Researcher: A methionine sits on a loop of this target, its greasy side chain within a binder's reach. What is the protein, and what faces it?

Modeller: It is a bacterial molybdopterin synthase sulfur carrier subunit, faced by a nanobody. Every structure and outcome here is a computational estimate, and none has been measured.

Researcher: The target sequence is MITVHIKLFALGRELIGTGELDWNCPEGTTVETLLKQLKNEYPRFAELTSFLTAVNMEYVEPNTALKDGDEVAIIPPVSGG

The starting nanobody is QVQLVESGGGLVRPGGSLRLSCAASGSTFGVLLMGWYRQAPGKQRELVARISPGGSTDYADSVKGRFTISRDNAKNAVYLQMNSLKPEDTAVYYCNALNLREPGAEYWGQGTQVTVSS

In silico complex, binder last:
């Protein structure tokens, strides 16, 4: 099991109700899988239809594997977007 | 605290070019996701382009191939090169910054008017 630190911005922060979450997941979990897990736990997260994902401050592809302690930012367009 | 100041807006004919600049002052430019948004009269503000601290970019479909965002980390500045301008690009353009280390730490510039007209 690994722990990643999820940072939520703009509409994502509003839909989940916090700007920060710690998330436990299996080793080898990808960004794509993490996003599916978030949608399962927070159904309103599915309302977020456009966003980029950054791992440790860099945009990544959905199949990127996560490591323990990674910072995962979910970045939709800011306010009104 | 971060302060953002835009410049470079103006009046230009269709097909023309403009280059917008945004100077950031205050703190930690290296953790800022920088972006440009625009708002036309009677419309919602929309994302135009974003650039990560490491230089990865994201563009709205309506501007792909015509606009280029760039950043100069040594000068704490971000730029928007706007080519092949159309009347539909007329809007107030806003610089935006998000601190990727602090959700909720968001900054906006005052806006600069871009008008594309014959």
């Amino acid at each position: 099991m690994i722990t990643v630190h999820i940072k939520l911005f703009a509409l994502g922060r509003e839909l989940i109700g916090t700007g920060e979450l710690d998330w436990n997941c299996p080793e080898g979990t990808t960004v794509e899988t993490l996003l599916k897990q978030l949608k399962n736990e927070y159904p309103r997260f599915a309302e977020l239809t456009s966003f980029l994902t950054a791992v440790n401050m860099e945009y990544v592809e959905p199949n990127t594997a996560l490591k323990d302690g990674d910072e995962v930012a979910i970045i939709p367009p800011v306010s009104g977007g | 605290q971060v302060q953002l100041v835009e410049s470079g807006g103006g009046l230009v004919r269709p097909g023309g070019s403009l280059r917008l600049s945004c100077a950031a002052s205050g703190s930690t430019f290296g953790v800022l996701l920088m972006g440009w948004y625009r708002q036309a009269p009677g419309k919602q503000r929309e994302l135009v382009a974003r650039i990560s601290p490491g230089g990865s970019t994201d563009y709205a479909d309506s501007v792909k191939g015509r606009f280029t965002i760039s950043r100069d980390n040594a000068k704490n500045a971000v730029y928007l090169q706007m080519n092949s301008l159309k009347p539909e690009d007329t809007a107030v353009y806003y610089c935006n910054a998000l601190n990727l280390r602090e959700p909720g730490a968001e900054y906006w510039g005052q806006g600069t008017q871009v008008t594309v007209s014959s």

Numbering runs sequentially along each chain, and all changes are to the binder. The first step is L33F+G54S. Leu33 in CDR1 rests against target Tyr59 and Ile75, while the backbone of Gly54 in CDR2 hydrogen-bonds to target Glu58. Would the binder hold on more firmly?

Modeller: No, less firmly, by prediction. No reliable binding arrangement emerges. Both changes add bulk, so crowding is possible, but their effects cannot be separated.

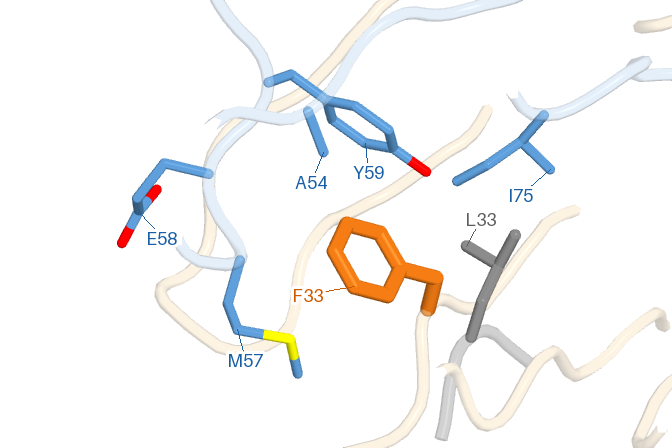
L33F is shown near target Tyr59 and Ile75, with the old side chain gray, the new one orange and target residues blue. In every panel, a dashed line is a polar contact in that particular model; only those that persist from model to model count as bonds in the text.

Researcher: In G30A+R50Y, Gly30 in CDR1 grazes target Met57, and Arg50 in CDR2 hydrogen-bonds to the backbone of target Ile75 and Pro76. Would this raise or lower predicted binding?

Modeller: Lower it, most likely, and the placement is uncertain. Tyrosine may lack arginine's flexible reach to that backbone, though the alanine could also matter.

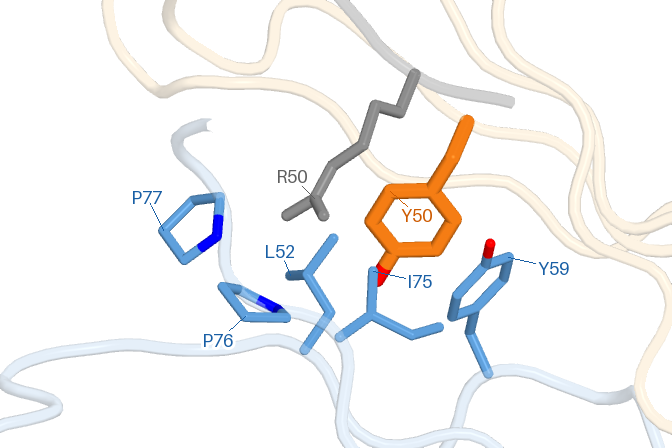
R50Y is shown near target Ile75 and Pro76.

Researcher: Ser56 in CDR2 lies against target Tyr59. True or false: S56R changes binding very little.

Modeller: True, as modelled. Arg56 keeps that contact and hydrogen-bonds to the tyrosine's backbone, without a clear gain. The start remains the running best.

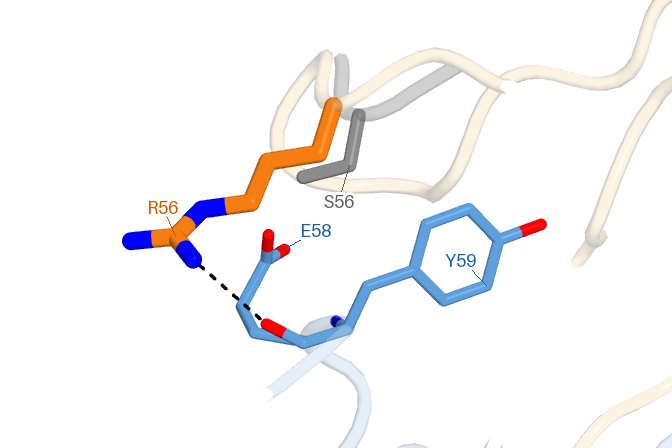
S56R is shown beside target Glu58 and Tyr59.

Researcher: Asn96 in CDR3 just brushes target Val78. Suppose I claim N96G makes a better binder.

Modeller: I disagree; it is predicted to be about equal. Gly96 has no stable contact, and some others fade, including binder Tyr37's hydrogen bond to the target Val78 backbone. Those seem dispensable here.

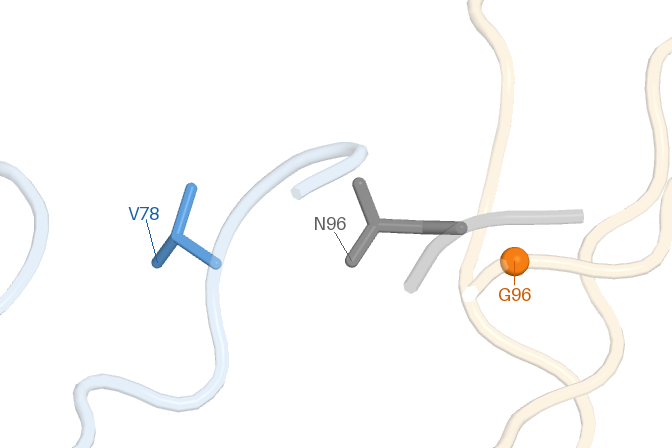
N96G is shown near target Val78.

Researcher: Is S56K, again replacing the serine against target Tyr59, a downgrade?

Modeller: No, essentially a lateral move in the predictions. Lysine makes the same contacts as arginine, suggesting that positive charge here earns little.

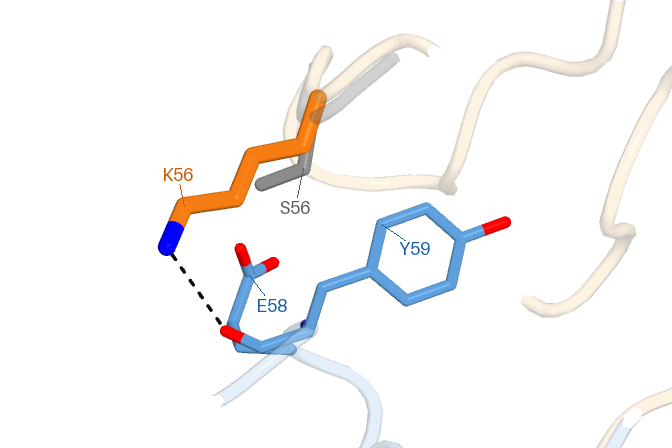
S56K is shown beside target Glu58 and Tyr59.

Researcher: Ser52 in CDR2 touches target Tyr59, and Leu100 in CDR3 touches target Phe9, Met57 and Ile75. Does S52L+L100W help, hurt or do neither?

Modeller: It is predicted to help, and becomes the running best. Leu52 spreads across target Met57, Glu58, Tyr59 and Ile75. Trp100 meets target Lys7, Ala54, Asn56, Met57 and Ala73, and hydrogen-bonds to Glu71. Both plausibly bury more nonpolar surface, outweighing some lost backbone hydrogen bonds elsewhere, but neither earns sole credit.

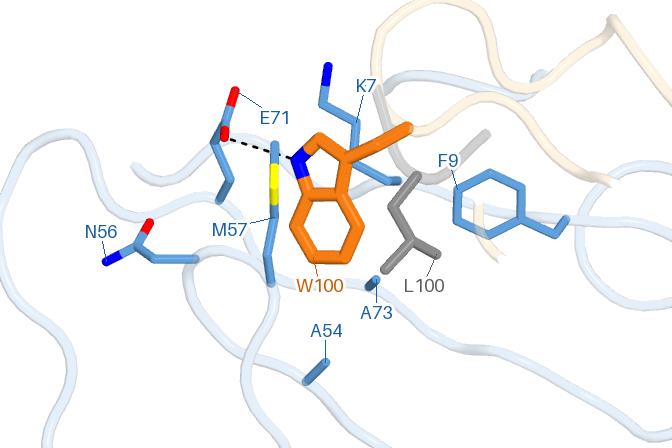
L100W is shown among target Lys7, Phe9, Met57 and Glu71.

Researcher: Ser56 still lies against target Tyr59. On this new background, would S56R give a firmer hold?

Modeller: No, a far weaker one is predicted, with no dependable placement. The same change was tolerated earlier, so perhaps Leu52, now also against that tyrosine, leaves arginine less room.

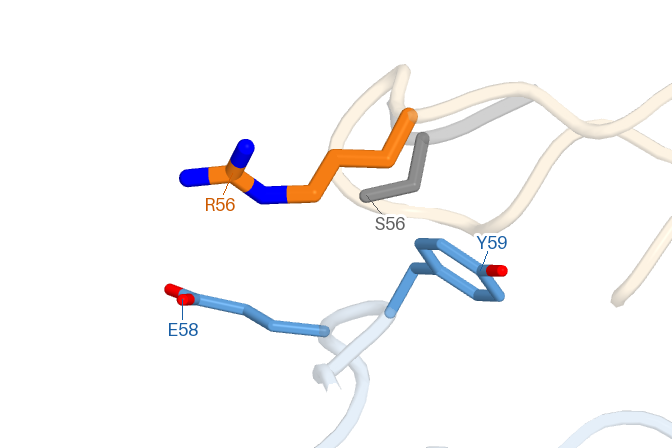
S56R is shown near target Glu58 and Tyr59.

Researcher: Arg50 now leans on target Ile75. Should R50K raise or lower binding?

Modeller: Neither; the expected binding is about unchanged. Lys50 keeps that contact, and binder Tyr37, Leu47 and Glu106 gain contacts along the target's tail. A long, flexible, positive side chain seems sufficient. Arg50 stays.

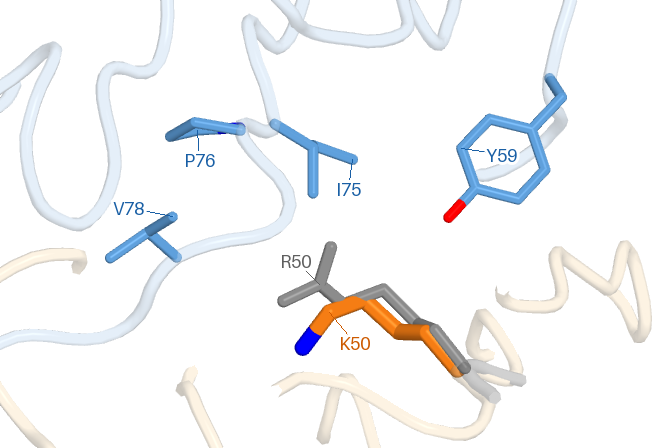
R50K is shown near target Ile75 and Pro76.

Researcher: Leu33 touches target Ile75, and Thr57 in CDR2 skims target Tyr59. True or false: L33F+T57H makes little difference.

Modeller: False; predicted binding deteriorates. Phe33 adds target Phe9 and His57 stays marginal, while binder Trp100 loses target Lys7. The ring may disturb neighbouring packing, though L33F never appears alone.

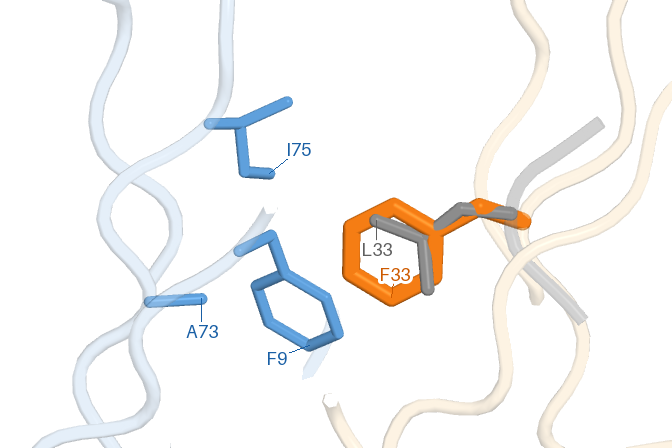
L33F is shown near target Phe9, Ala73 and Ile75.

Researcher: In CDR2, Pro53 meets target Met57, and Asp58 meets target Leu52 and Tyr59. Would you agree that P53G+D58R binds better?

Modeller: No, it is modelled as worse. Arg58 keeps those contacts and forms a salt bridge with target Glu61, but Gly53 hardly reaches the methionine, and binder Arg50 leaves target Ile75. Lost packing and a looser loop may outweigh the charge pair.

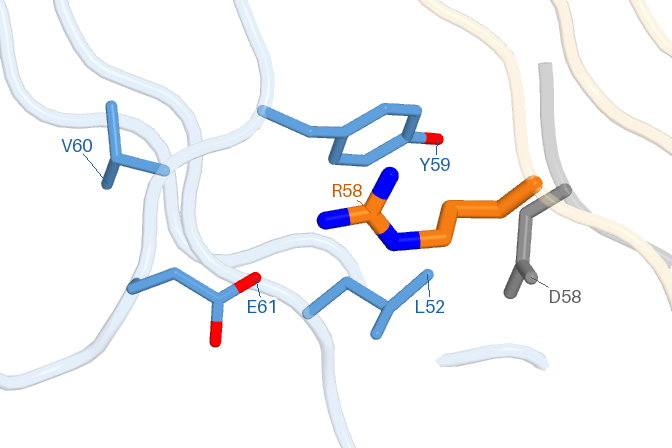
D58R is shown near target Leu52, Tyr59 and Glu61.

Researcher: Pro103 in CDR3 sits against target Phe9, Gly19 and Glu20. Should P103A count as a downgrade?

Modeller: Yes, a predicted downgrade. Of those contacts, alanine retains only Gly19, and binder Trp100 loses target Lys7. Proline's ring probably both fills this spot and steadies the loop.

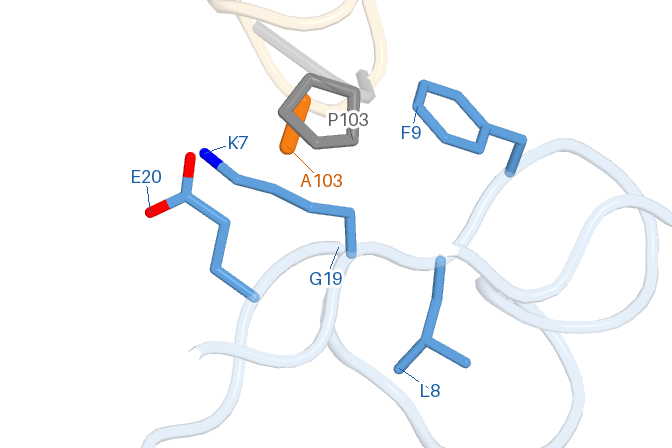
P103A is shown near target Phe9, Gly19 and Glu20.

Researcher: Leu33 touches target Ile75, while Trp100 spans the target from Lys7 to Met57 and Glu71. How do you rate L33I+W100L?

Modeller: It hurts, by prediction. Ile33 keeps its partner. Leu100 touches target Phe9 and Met57 and bonds to Lys7 through backbone, but gives up Glu71 and both alanines. Losing tryptophan's breadth is the likelier cause, although it is not isolated.

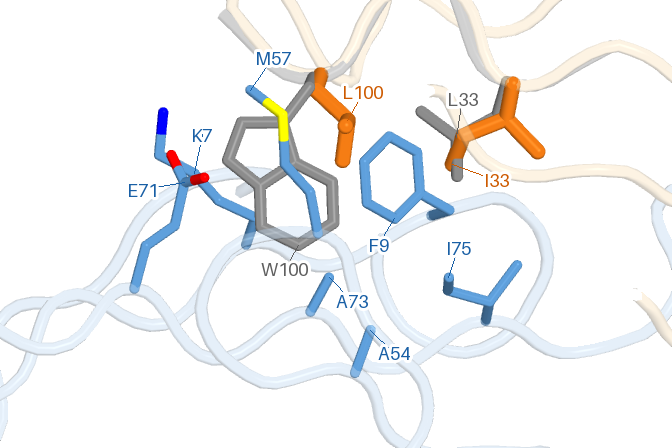
W100L and L33I are shown near target Phe9, Met57, Glu71 and Ile75.

Researcher: Val31 in CDR1 now scarcely reaches target Met57. Would V31F hold the target more firmly?

Modeller: Yes, more firmly, in the predictions, and it joins the running best. Phe31 settles against the methionine, and binder Trp100 gains a backbone hydrogen bond to target Lys7. Aromatic rings pair well with methionine's sulfur, and this one probably closes a gap.

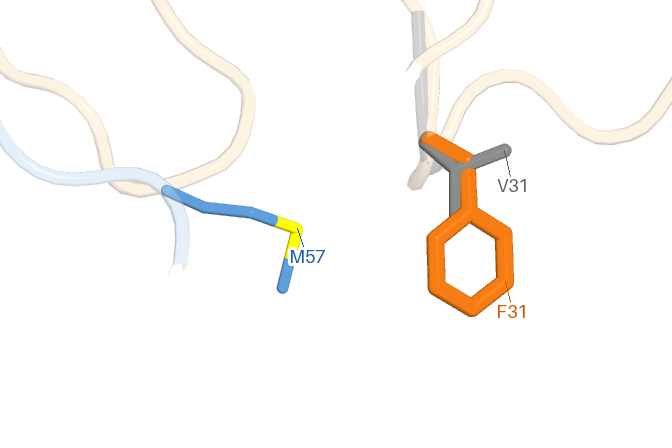
V31F is shown beside target Met57.

Researcher: Ser56 now touches target Tyr59 and bonds to its backbone, and Gly104 in CDR3 grazes target Arg13. Which way would S56R+G104W move binding?

Modeller: Sharply down, most likely, with no trustworthy arrangement. S56R alone already fares badly alongside Leu52 and Trp100, so this says little about the other change.

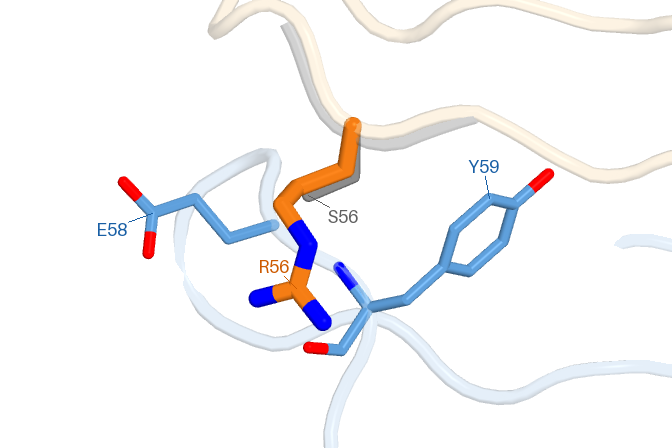
S56R, laid onto the earlier design's pose, is shown near target Glu58 and Tyr59.

Researcher: Phe31 covers target Met57, and Pro103 covers target Phe9, Gly19 and Glu20. True or false: F31L+P103G matters little.

Modeller: False; computed binding deteriorates greatly, and the placement is unresolved. Both changes remove rings, and glycine may also loosen CDR3. Their shares are unknown.

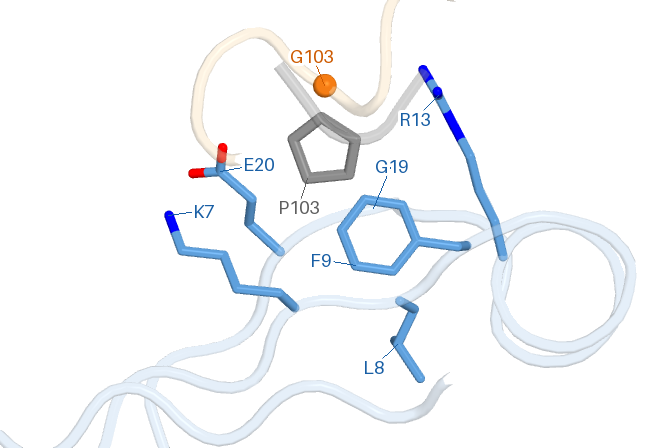
P103G is shown near target Phe9, Gly19 and Glu20.

Researcher: Binder Leu52 lies across target Met57, Glu58, Tyr59 and Ile75. Say I claim L52R is an improvement.

Modeller: I disagree; it is predicted to be far worse, with no convincing fit. Despite the nearby glutamate, this patch is largely nonpolar, and burying a long, charged side chain is probably costly.

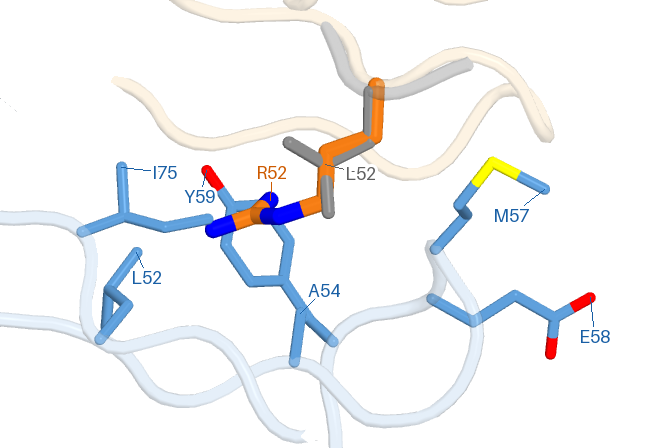
L52R, laid onto the earlier design's pose, is shown near target Met57, Glu58, Tyr59 and Ile75.

Researcher: With Pro103 on target Phe9, Gly19 and Glu20, and Gly104 just reaching target Arg13, is P103H+G104E a downgrade?

Modeller: Yes, a large one, as modelled. Glu104 forms a salt bridge with that arginine, but His103 keeps only target Glu20. Binder Leu33 loses target Phe9, and Trp100 loses its backbone bond to target Lys7. Replacing the proline again looks the likely cost.

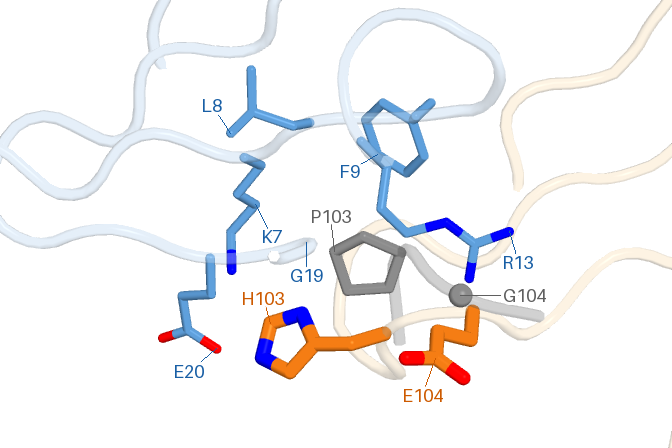
P103H and G104E are shown near target Phe9, Arg13 and Glu20.

Researcher: In CDR3, Glu102 has no lasting target contact, and Gly104 grazes target Arg13. How do you rate E102D+G104W?

Modeller: It is predicted to help greatly, becoming the running best. Asp102 also lacks stable contacts, but Trp104 lies across target Arg13, Thr18, Gly19 and Glu20, and binder Pro103 gains a backbone hydrogen bond to that arginine. The broad ring covering new surface is the plausible reason, though an effect of Asp102 cannot be excluded.

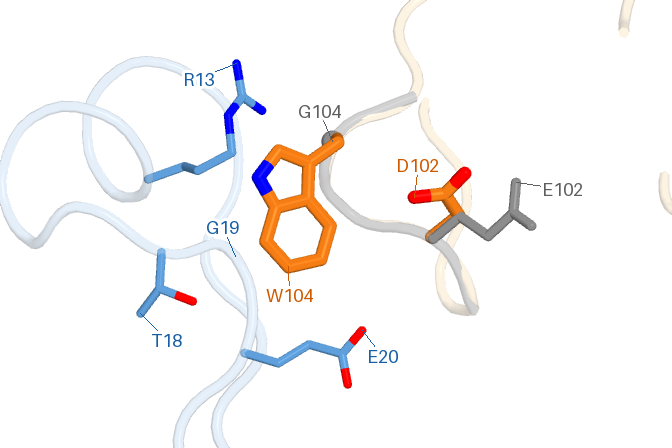
G104W and E102D are shown near target Arg13, Thr18, Gly19 and Glu20.

Researcher: Which design is best overall?

Modeller: That one, carrying V31F+S52L+L100W+E102D+G104W. It is predicted to bind far better than the start, with a confidently modelled interface.

Its sequence is QVQLVESGGGLVRPGGSLRLSCAASGSTFGFLLMGWYRQAPGKQRELVARILPGGSTDYADSVKGRFTISRDNAKNAVYLQMNSLKPEDTAVYYCNALNWRDPWAEYWGQGTQVTVSS

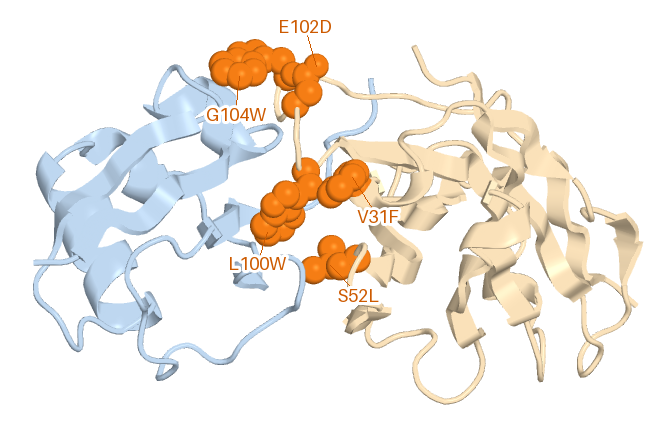
The final complex is shown with the target pale blue, the binder pale orange and the changed side chains as orange spheres.

Researcher: So what does this target want?

Modeller: The predictions favor broad, nonpolar coverage of target Met57 by binder Phe31, Leu52, Pro53 and Trp100, whose ring can also hydrogen-bond to target Glu71. They favor a rigid binder Pro103 against target Phe9, and a large aromatic at binder position 104 beside target Arg13. Binder Leu33 and arginine or lysine at 50 meet target Ile75, while binder Tyr37, Leu47, Leu98 and Trp108 cradle target Pro77 and Val78.

They disfavor replacing binder Pro103, putting arginine at binder position 52, or putting it at 56 once Leu52 and Trp100 are present. Neither variant that trades packing for a new salt bridge comes out ahead.